The target is an MmcQ/YjbR family DNA-binding protein from Actinomycetota.

Target sequence: MIGPDRLEALALSLPEAAVADLFGADSYRVRGKIFATVPDAEHVRVMLAEPEILALTEEDPETFEAVYWGKRLSAVAVALASVTESELSALLADGWRRKAPARLVRDWDSGAQGMDGREPSATNHGRRRT

Starting minibinder sequence: NFEEYFEERVKMAEELKESPEGRKIYDEAMKEFLKKEGIKSEKSMPKDLEKTAMRFLEFLFEYLRKALQ

Predicted complex (target, then binder):
Amino acid sequence: MIGPDRLEALALSLPEAAVADLFGADSYRVRGKIFATVPDAEHVRVMLAEPEILALTEEDPETFEAVYWGKRLSAVAVALASVTESELSALLADGWRRKAPARLVRDWDSGAQGMDGREPSATNHGRRRT
Amino acid sequence: NFEEYFEERVKMAEELKESPEGRKIYDEAMKEFLKKEGIKSEKSMPKDLEKTAMRFLEFLFEYLRKALQ
Repeated sequence: MIGPDRLEALALSLPEAAVADLFGADSYRVRGKIFATVPDAEHVRVMLAEPEILALTEEDPETFEAVYWGKRLSAVAVALASVTESELSALLADGWRRKAPARLVRDWDSGAQGMDGREPSATNHGRRRT
Repeated sequence: NFEEYFEERVKMAEELKESPEGRKIYDEAMKEFLKKEGIKSEKSMPKDLEKTAMRFLEFLFEYLRKALQ
């Protein structure tokens, strides 16, 4: 259901996210560190902590499959046909958070990421109360 | 850890490709690797990209080491 253009838009919406080639496949990176890869048109692989990967694969094995790098569980393969856009966006943000510099994560978590959809001019005035 | 080792090697390969000489070495190494593995093209690399990519990176840096001697 989610197409490659929409996947890219979601990944690149994250602060300092960039796309680069990885042996013929797209990879999404922050400051050169890879947080997601696109092995084919049907999947995105998101680098997550092992407990989160295991939870996703247990909860929905049709959507989520464990990916090993060497002998370590390092990523989840996400089926684009079955994942929701909201869930994919959250997973990409989680992967990005693991790789991004701490200051970028702090800025993101302080509310910059989701405030666009609310009255932006009013939000800016109300938040700055100086 | 293994992710950091992999990412470091990817970065080194990308830096290699920034010069015309380095790009030539990279392309030659990729061509030899694909031939050795029976893979038709870089875009046709197997689904276990992380495994195959690491094997290529090891191949590339051995190839580079020999080429610079």

All structures and effects on binding described here are computed predictions, not measurements.

What does the mutation M45W do to the starting binder? Predicted binding is stronger, and this mutant becomes the working design. Position 45 lies in a binder loop, and both methionine and tryptophan rest against target F23. Since the partner is unchanged, the gain probably comes from the broad indole ring covering that phenylalanine better.

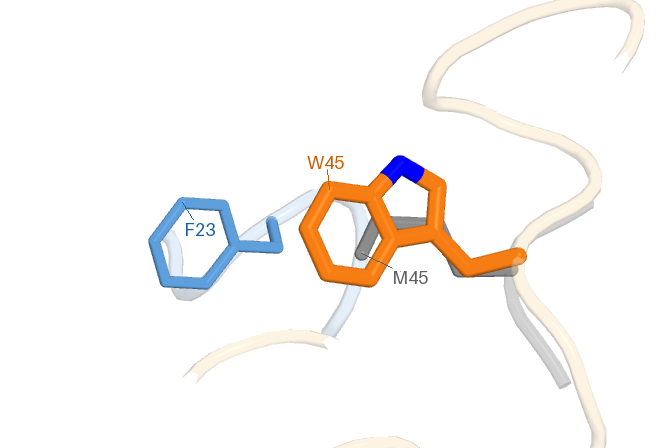
M45W beside target F23, with the old side chain in gray, the new one in orange and the target in blue. Throughout, dashed lines are the polar contacts of just the one model drawn; the text goes by what most predictions agree on, which may be fewer bonds.

How does F2M+E3K+E14Q, all in the binder's first helix, compare? Predicted binding is far weaker, and the mutant has no reliable placement on the target. Binder F2 lies against target W69 and G70, E3 hydrogen-bonds to target S74 and forms a salt bridge with K99, and E14 pairs with target R29. Removing a ring and two acids, one replaced by a positive charge, could hurt in several ways that this mutant cannot separate.

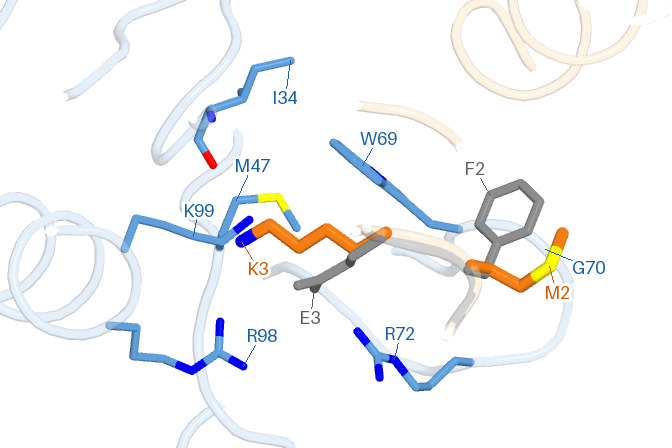
E3K and F2M, overlaid on the earlier pose, near target W69, G70, R98 and K99.

What happens with E7K+E14M? The binding mode becomes uncertain, and predicted binding is much weaker. In the working design, E7 packs against target K33 and I34, hydrogen-bonds to the I34 backbone and pairs with K99. Lysine would probably be repelled by those two target lysines, while methionine at 14 cannot keep the salt bridge to target R29.

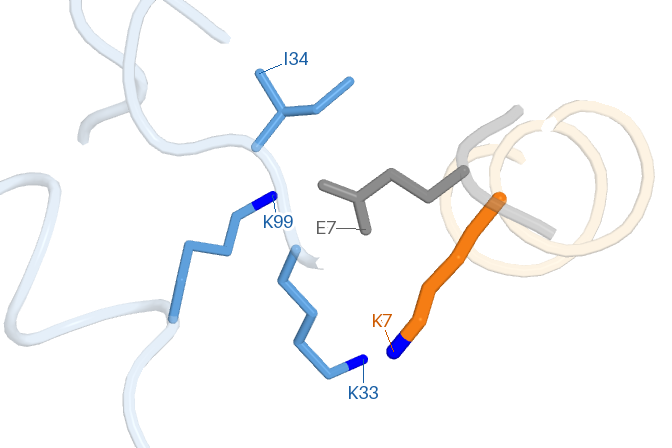
E7K, overlaid on the earlier pose, with target K33, I34 and K99.

What is the effect of E50Q, in the binder's third helix? It makes predicted binding far weaker. E50 forms a salt bridge with target R45, hydrogen-bonds to T37 and leans on W69, whereas glutamine keeps only the W69 contact. The two side chains are nearly the same size, so the charged carboxylate appears to be what matters.

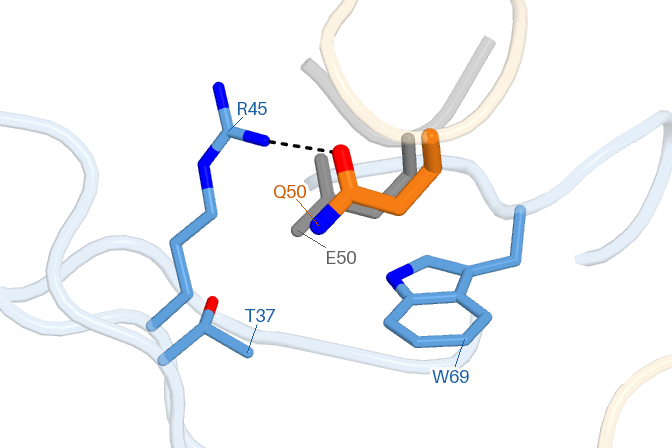
E50Q with target T37, R45 and W69.

How does E7Y+E50T+A53M fare? Predicted binding is again much weaker, with no dependable bound arrangement. The mutant gives up the binder acids that pair with target K99 and R45, and it enlarges the third-helix alanine that sits against target F23. Given E50Q, losing E50 may be explanation enough, so little can be said about the other two mutations.

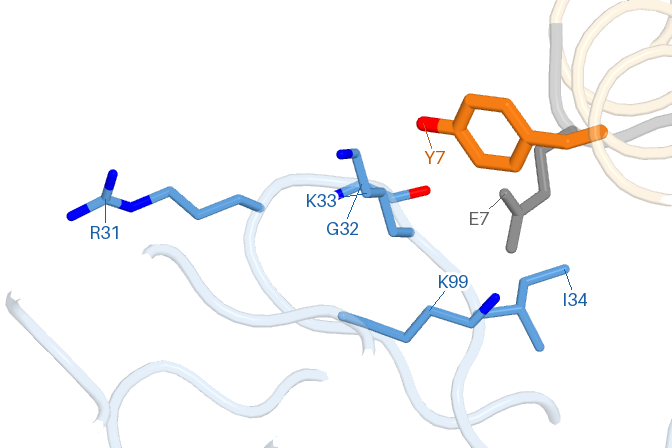
E7Y with target K33, I34 and K99.

What follows from E3S+L57M? The result is far weaker predicted binding and an unresolved docking position. Serine is uncharged and probably too short to reproduce E3's contacts with target M47, W69, S74 and K99. Methionine remains hydrophobic but may fit target F23 differently from the branched L57 of the third helix. Either mutation could be responsible.

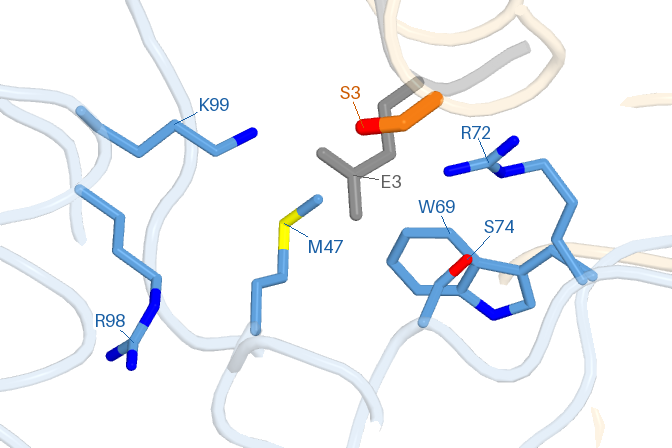
E3S with target M47, W69, S74, R98 and K99.

What about the neighboring pair L49R+E50K? Predicted binding is much weaker, and the binder's position cannot be trusted. L49 only grazes target L22, F23, A25 and R45, but E50 is paired with that arginine. Two new positive charges near target R45 would plausibly turn attraction into repulsion.

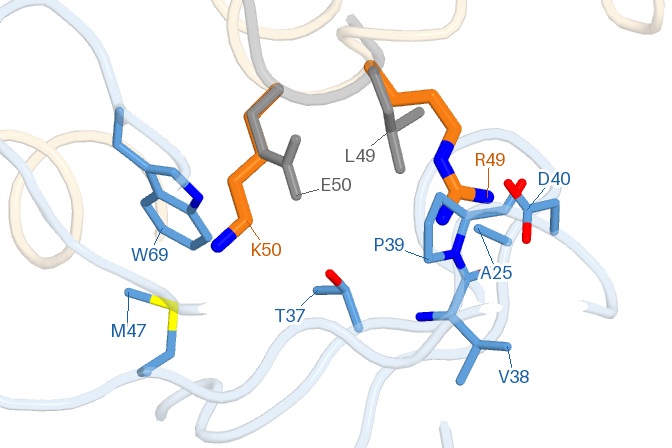
L49R and E50K, overlaid on the earlier pose, near target A25, T37, D40 and W69.

What does F2H do by itself? Predicted binding is weaker, so the working design still carries only M45W. Histidine touches target R72 instead of W69 and G70, and binder E42 loses both its contact with target F23 and its unfavorable closeness to D21. The smaller, more polar ring seems to give up useful packing on W69 without making up for it.

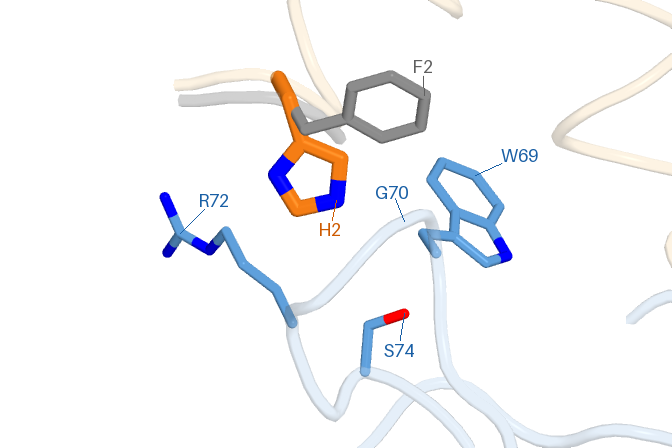
F2H with target W69, G70, R72 and S74.

How does F2L+E3R+A53I turn out? This mutant has far weaker predicted binding and no credible docked structure. It removes the binder's ring beside target W69, places arginine where E3 pairs with target K99, and adds bulk against target F23. Charge reversal is a likely contributor, as with E3K, but neither reversal is tested alone.

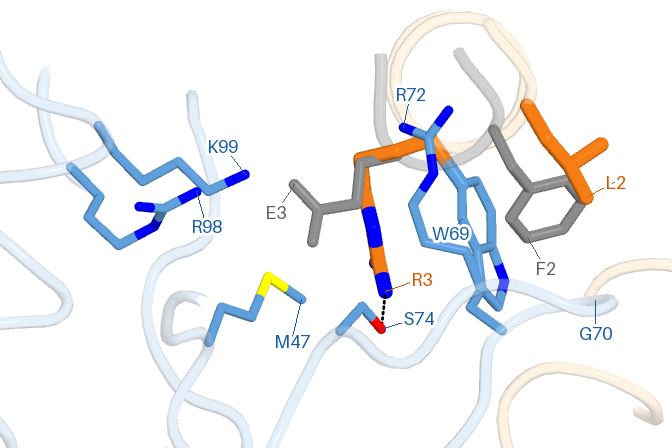
E3R and F2L with target W69, G70, R98 and K99.

What happens with F2H+K51V? Predicted binding is stronger, and both mutations enter the working design. Binder K51, in the third helix, has no lasting target contact, but valine packs against target W69. H2 now touches target W69 and R72 and hydrogen-bonds to S74, while binder L49 gains contact with target A25. Since F2H alone is unfavorable, K51V makes the difference here, perhaps by seating W69 so that histidine can reach its partners.

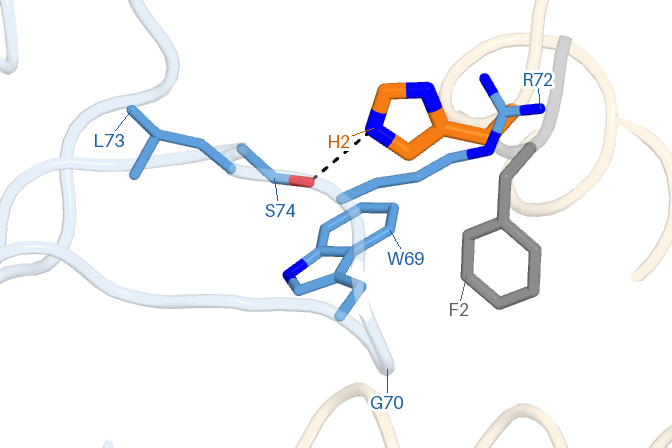
F2H with target W69, G70, R72 and S74.

Where does H2F+E58D lead? It leads to much weaker predicted binding. The restored phenylalanine touches target W69 and R72 but cannot form histidine's hydrogen bond to S74. That suggests histidine suits position 2 once V51 is present. However, E58D could also disturb the third helix, even though neither acid keeps a contact with the target.

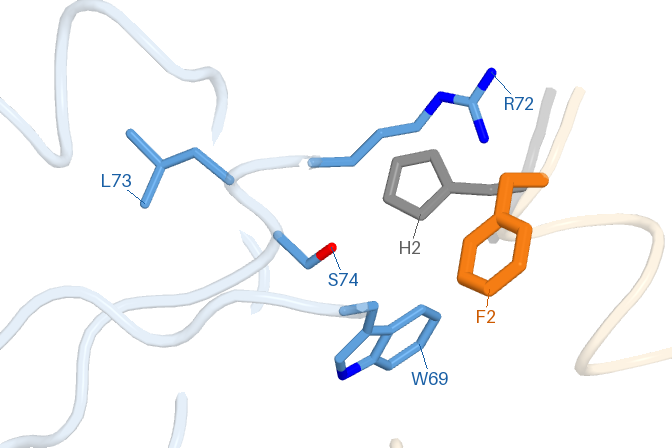
H2F with target W69, R72 and S74.

What does M30Y, in the binder's second helix, do? Predicted binding becomes far weaker, and no trustworthy complex emerges. M30 is one of several binder side chains gathered around target F23. A rigid tyrosine with a polar tip may not fit the space that flexible methionine fills, so the success of a ring at 45 does not carry over to this position.

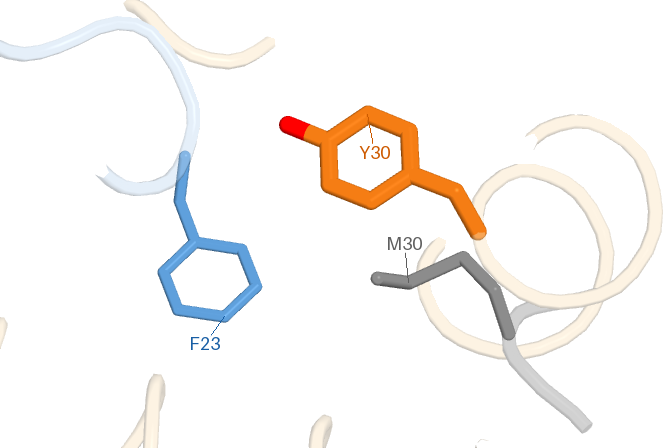
M30Y beside target F23.

How does E3K+E14R+V51I compare? Much weaker binding is predicted, with the placement left in doubt. In the current working design, E3 pairs with target R98 and K99, and E14 with target R29, so both reversals would bring like charges together. They are likelier causes than the extra carbon at 51 beside target W69, though that mutation is not isolated.

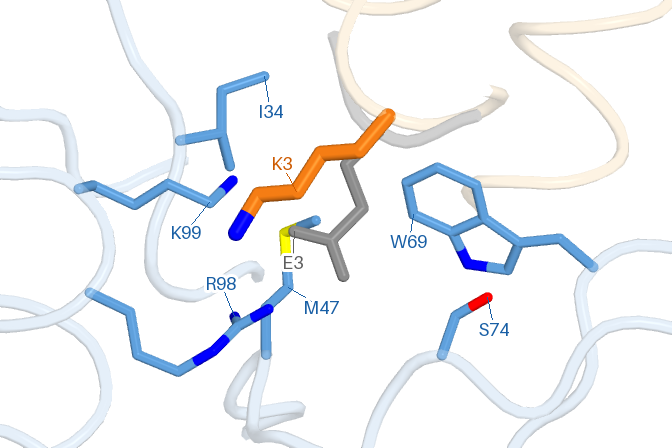
E3K, overlaid on the earlier pose, with target M47, R98 and K99.

What is the outcome of E7Y+E14A+D48E? Predicted binding is far weaker, and the mutant finds no convincing position on the target. Tyrosine and alanine cannot make the salt bridges to target K99 and R29. D48E keeps the charge of a loop residue that only brushes target R45, so the two lost acids are the more plausible explanation.

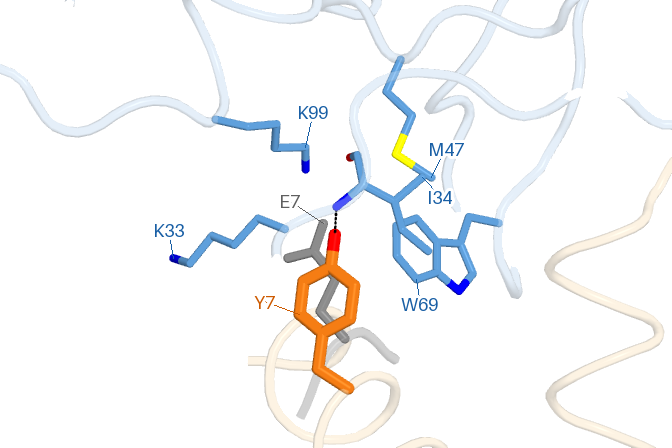
E7Y with target K33, I34 and K99.

What comes of the loop mutation P46S? Stronger binding is predicted, and S46 joins the working design. Proline has no steady target partner, and serine only lightly meets target P39, D40 and R45. Elsewhere, binder F6 gains packing against target I34, and L49 against target P39. Freeing the backbone from proline's ring may let the neighboring helices settle more closely.

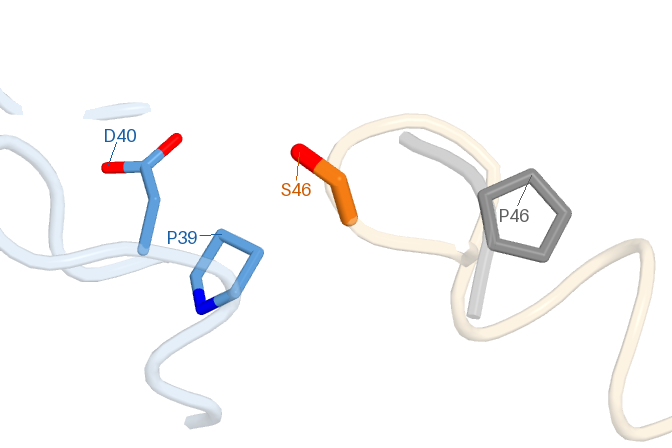
P46S near target P39 and D40, with the old binder overlaid on the new pose.

How does F6Y+E14V fare? Its predicted binding is much weaker, with no well-defined binding mode. Binder F6, in the first helix, nestles among target L22, I34 and W69, where an added hydroxyl may be poorly tolerated. Valine also removes the salt bridge to target R29. Every mutant lacking E14 does badly, but each carries other mutations too.

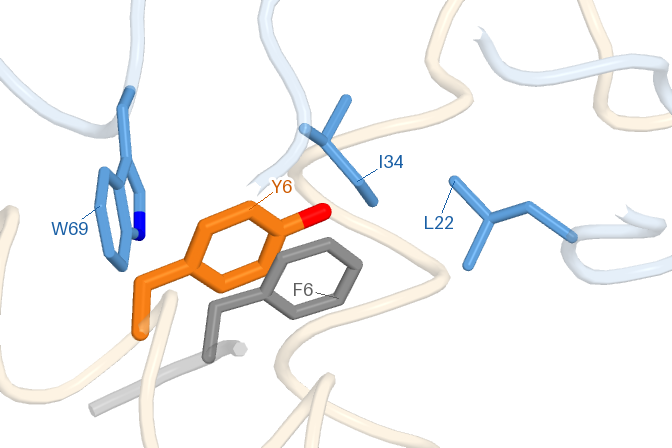
F6Y with target L22, I34 and W69.

What does E7D+K11L+S41P do? Predicted binding is stronger, and all three mutations are kept. Aspartate preserves the salt bridge to target K99, the hydrogen bond to the I34 backbone and the packing on K33, although packing on I34 is lost. Binder E42 also leaves target F23. Neither position 11 in the first helix nor loop position 41 holds a target contact before or after. The contacts do not explain the gain, and no single mutation can be credited.

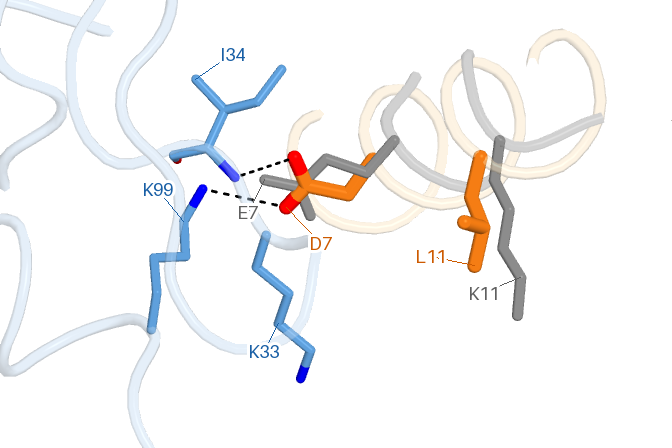
E7D and K11L with target K33, I34 and K99.

The best design overall carries F2H+E7D+K11L+S41P+M45W+P46S+K51V. Its predicted binding is far stronger than that of the starting binder, and its interface is modelled with confidence.

Final sequence: NHEEYFDERVLMAEELKESPEGRKIYDEAMKEFLKKEGIKPEKSWSKDLEVTAMRFLEFLFEYLRKALQ

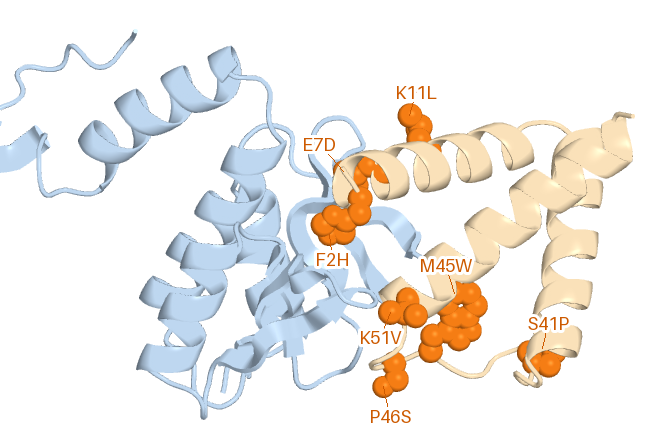
The final complex, with the target in pale blue, the binder in pale orange and the side chains that differ from the start as orange spheres.

The predictions favor a binder that meets this target's basic residues with acids. The clearest case is E50, facing target R45 and T37, where even glutamine is a poor substitute. Binder E3 pairs with target R98 and K99, D7 with K99 and E14 with R29, though the evidence for these comes from combined mutations.

They also favor hydrophobic cover for two target rings. Target F23 is surrounded by binder M30, W45, A53, F56 and L57, with tryptophan preferred to methionine at 45. Target W69 is met by binder F6, V51, M54 and H2, whose hydrogen bond to target S74 appears once V51 is present. Binder F6, V10 and L49 cover target L22, and serine is preferred to proline at 46. On these predictions, the things to avoid are neutralizing or reversing the interface acids, placing tyrosine at 30, and using histidine at 2 while lysine remains at 51.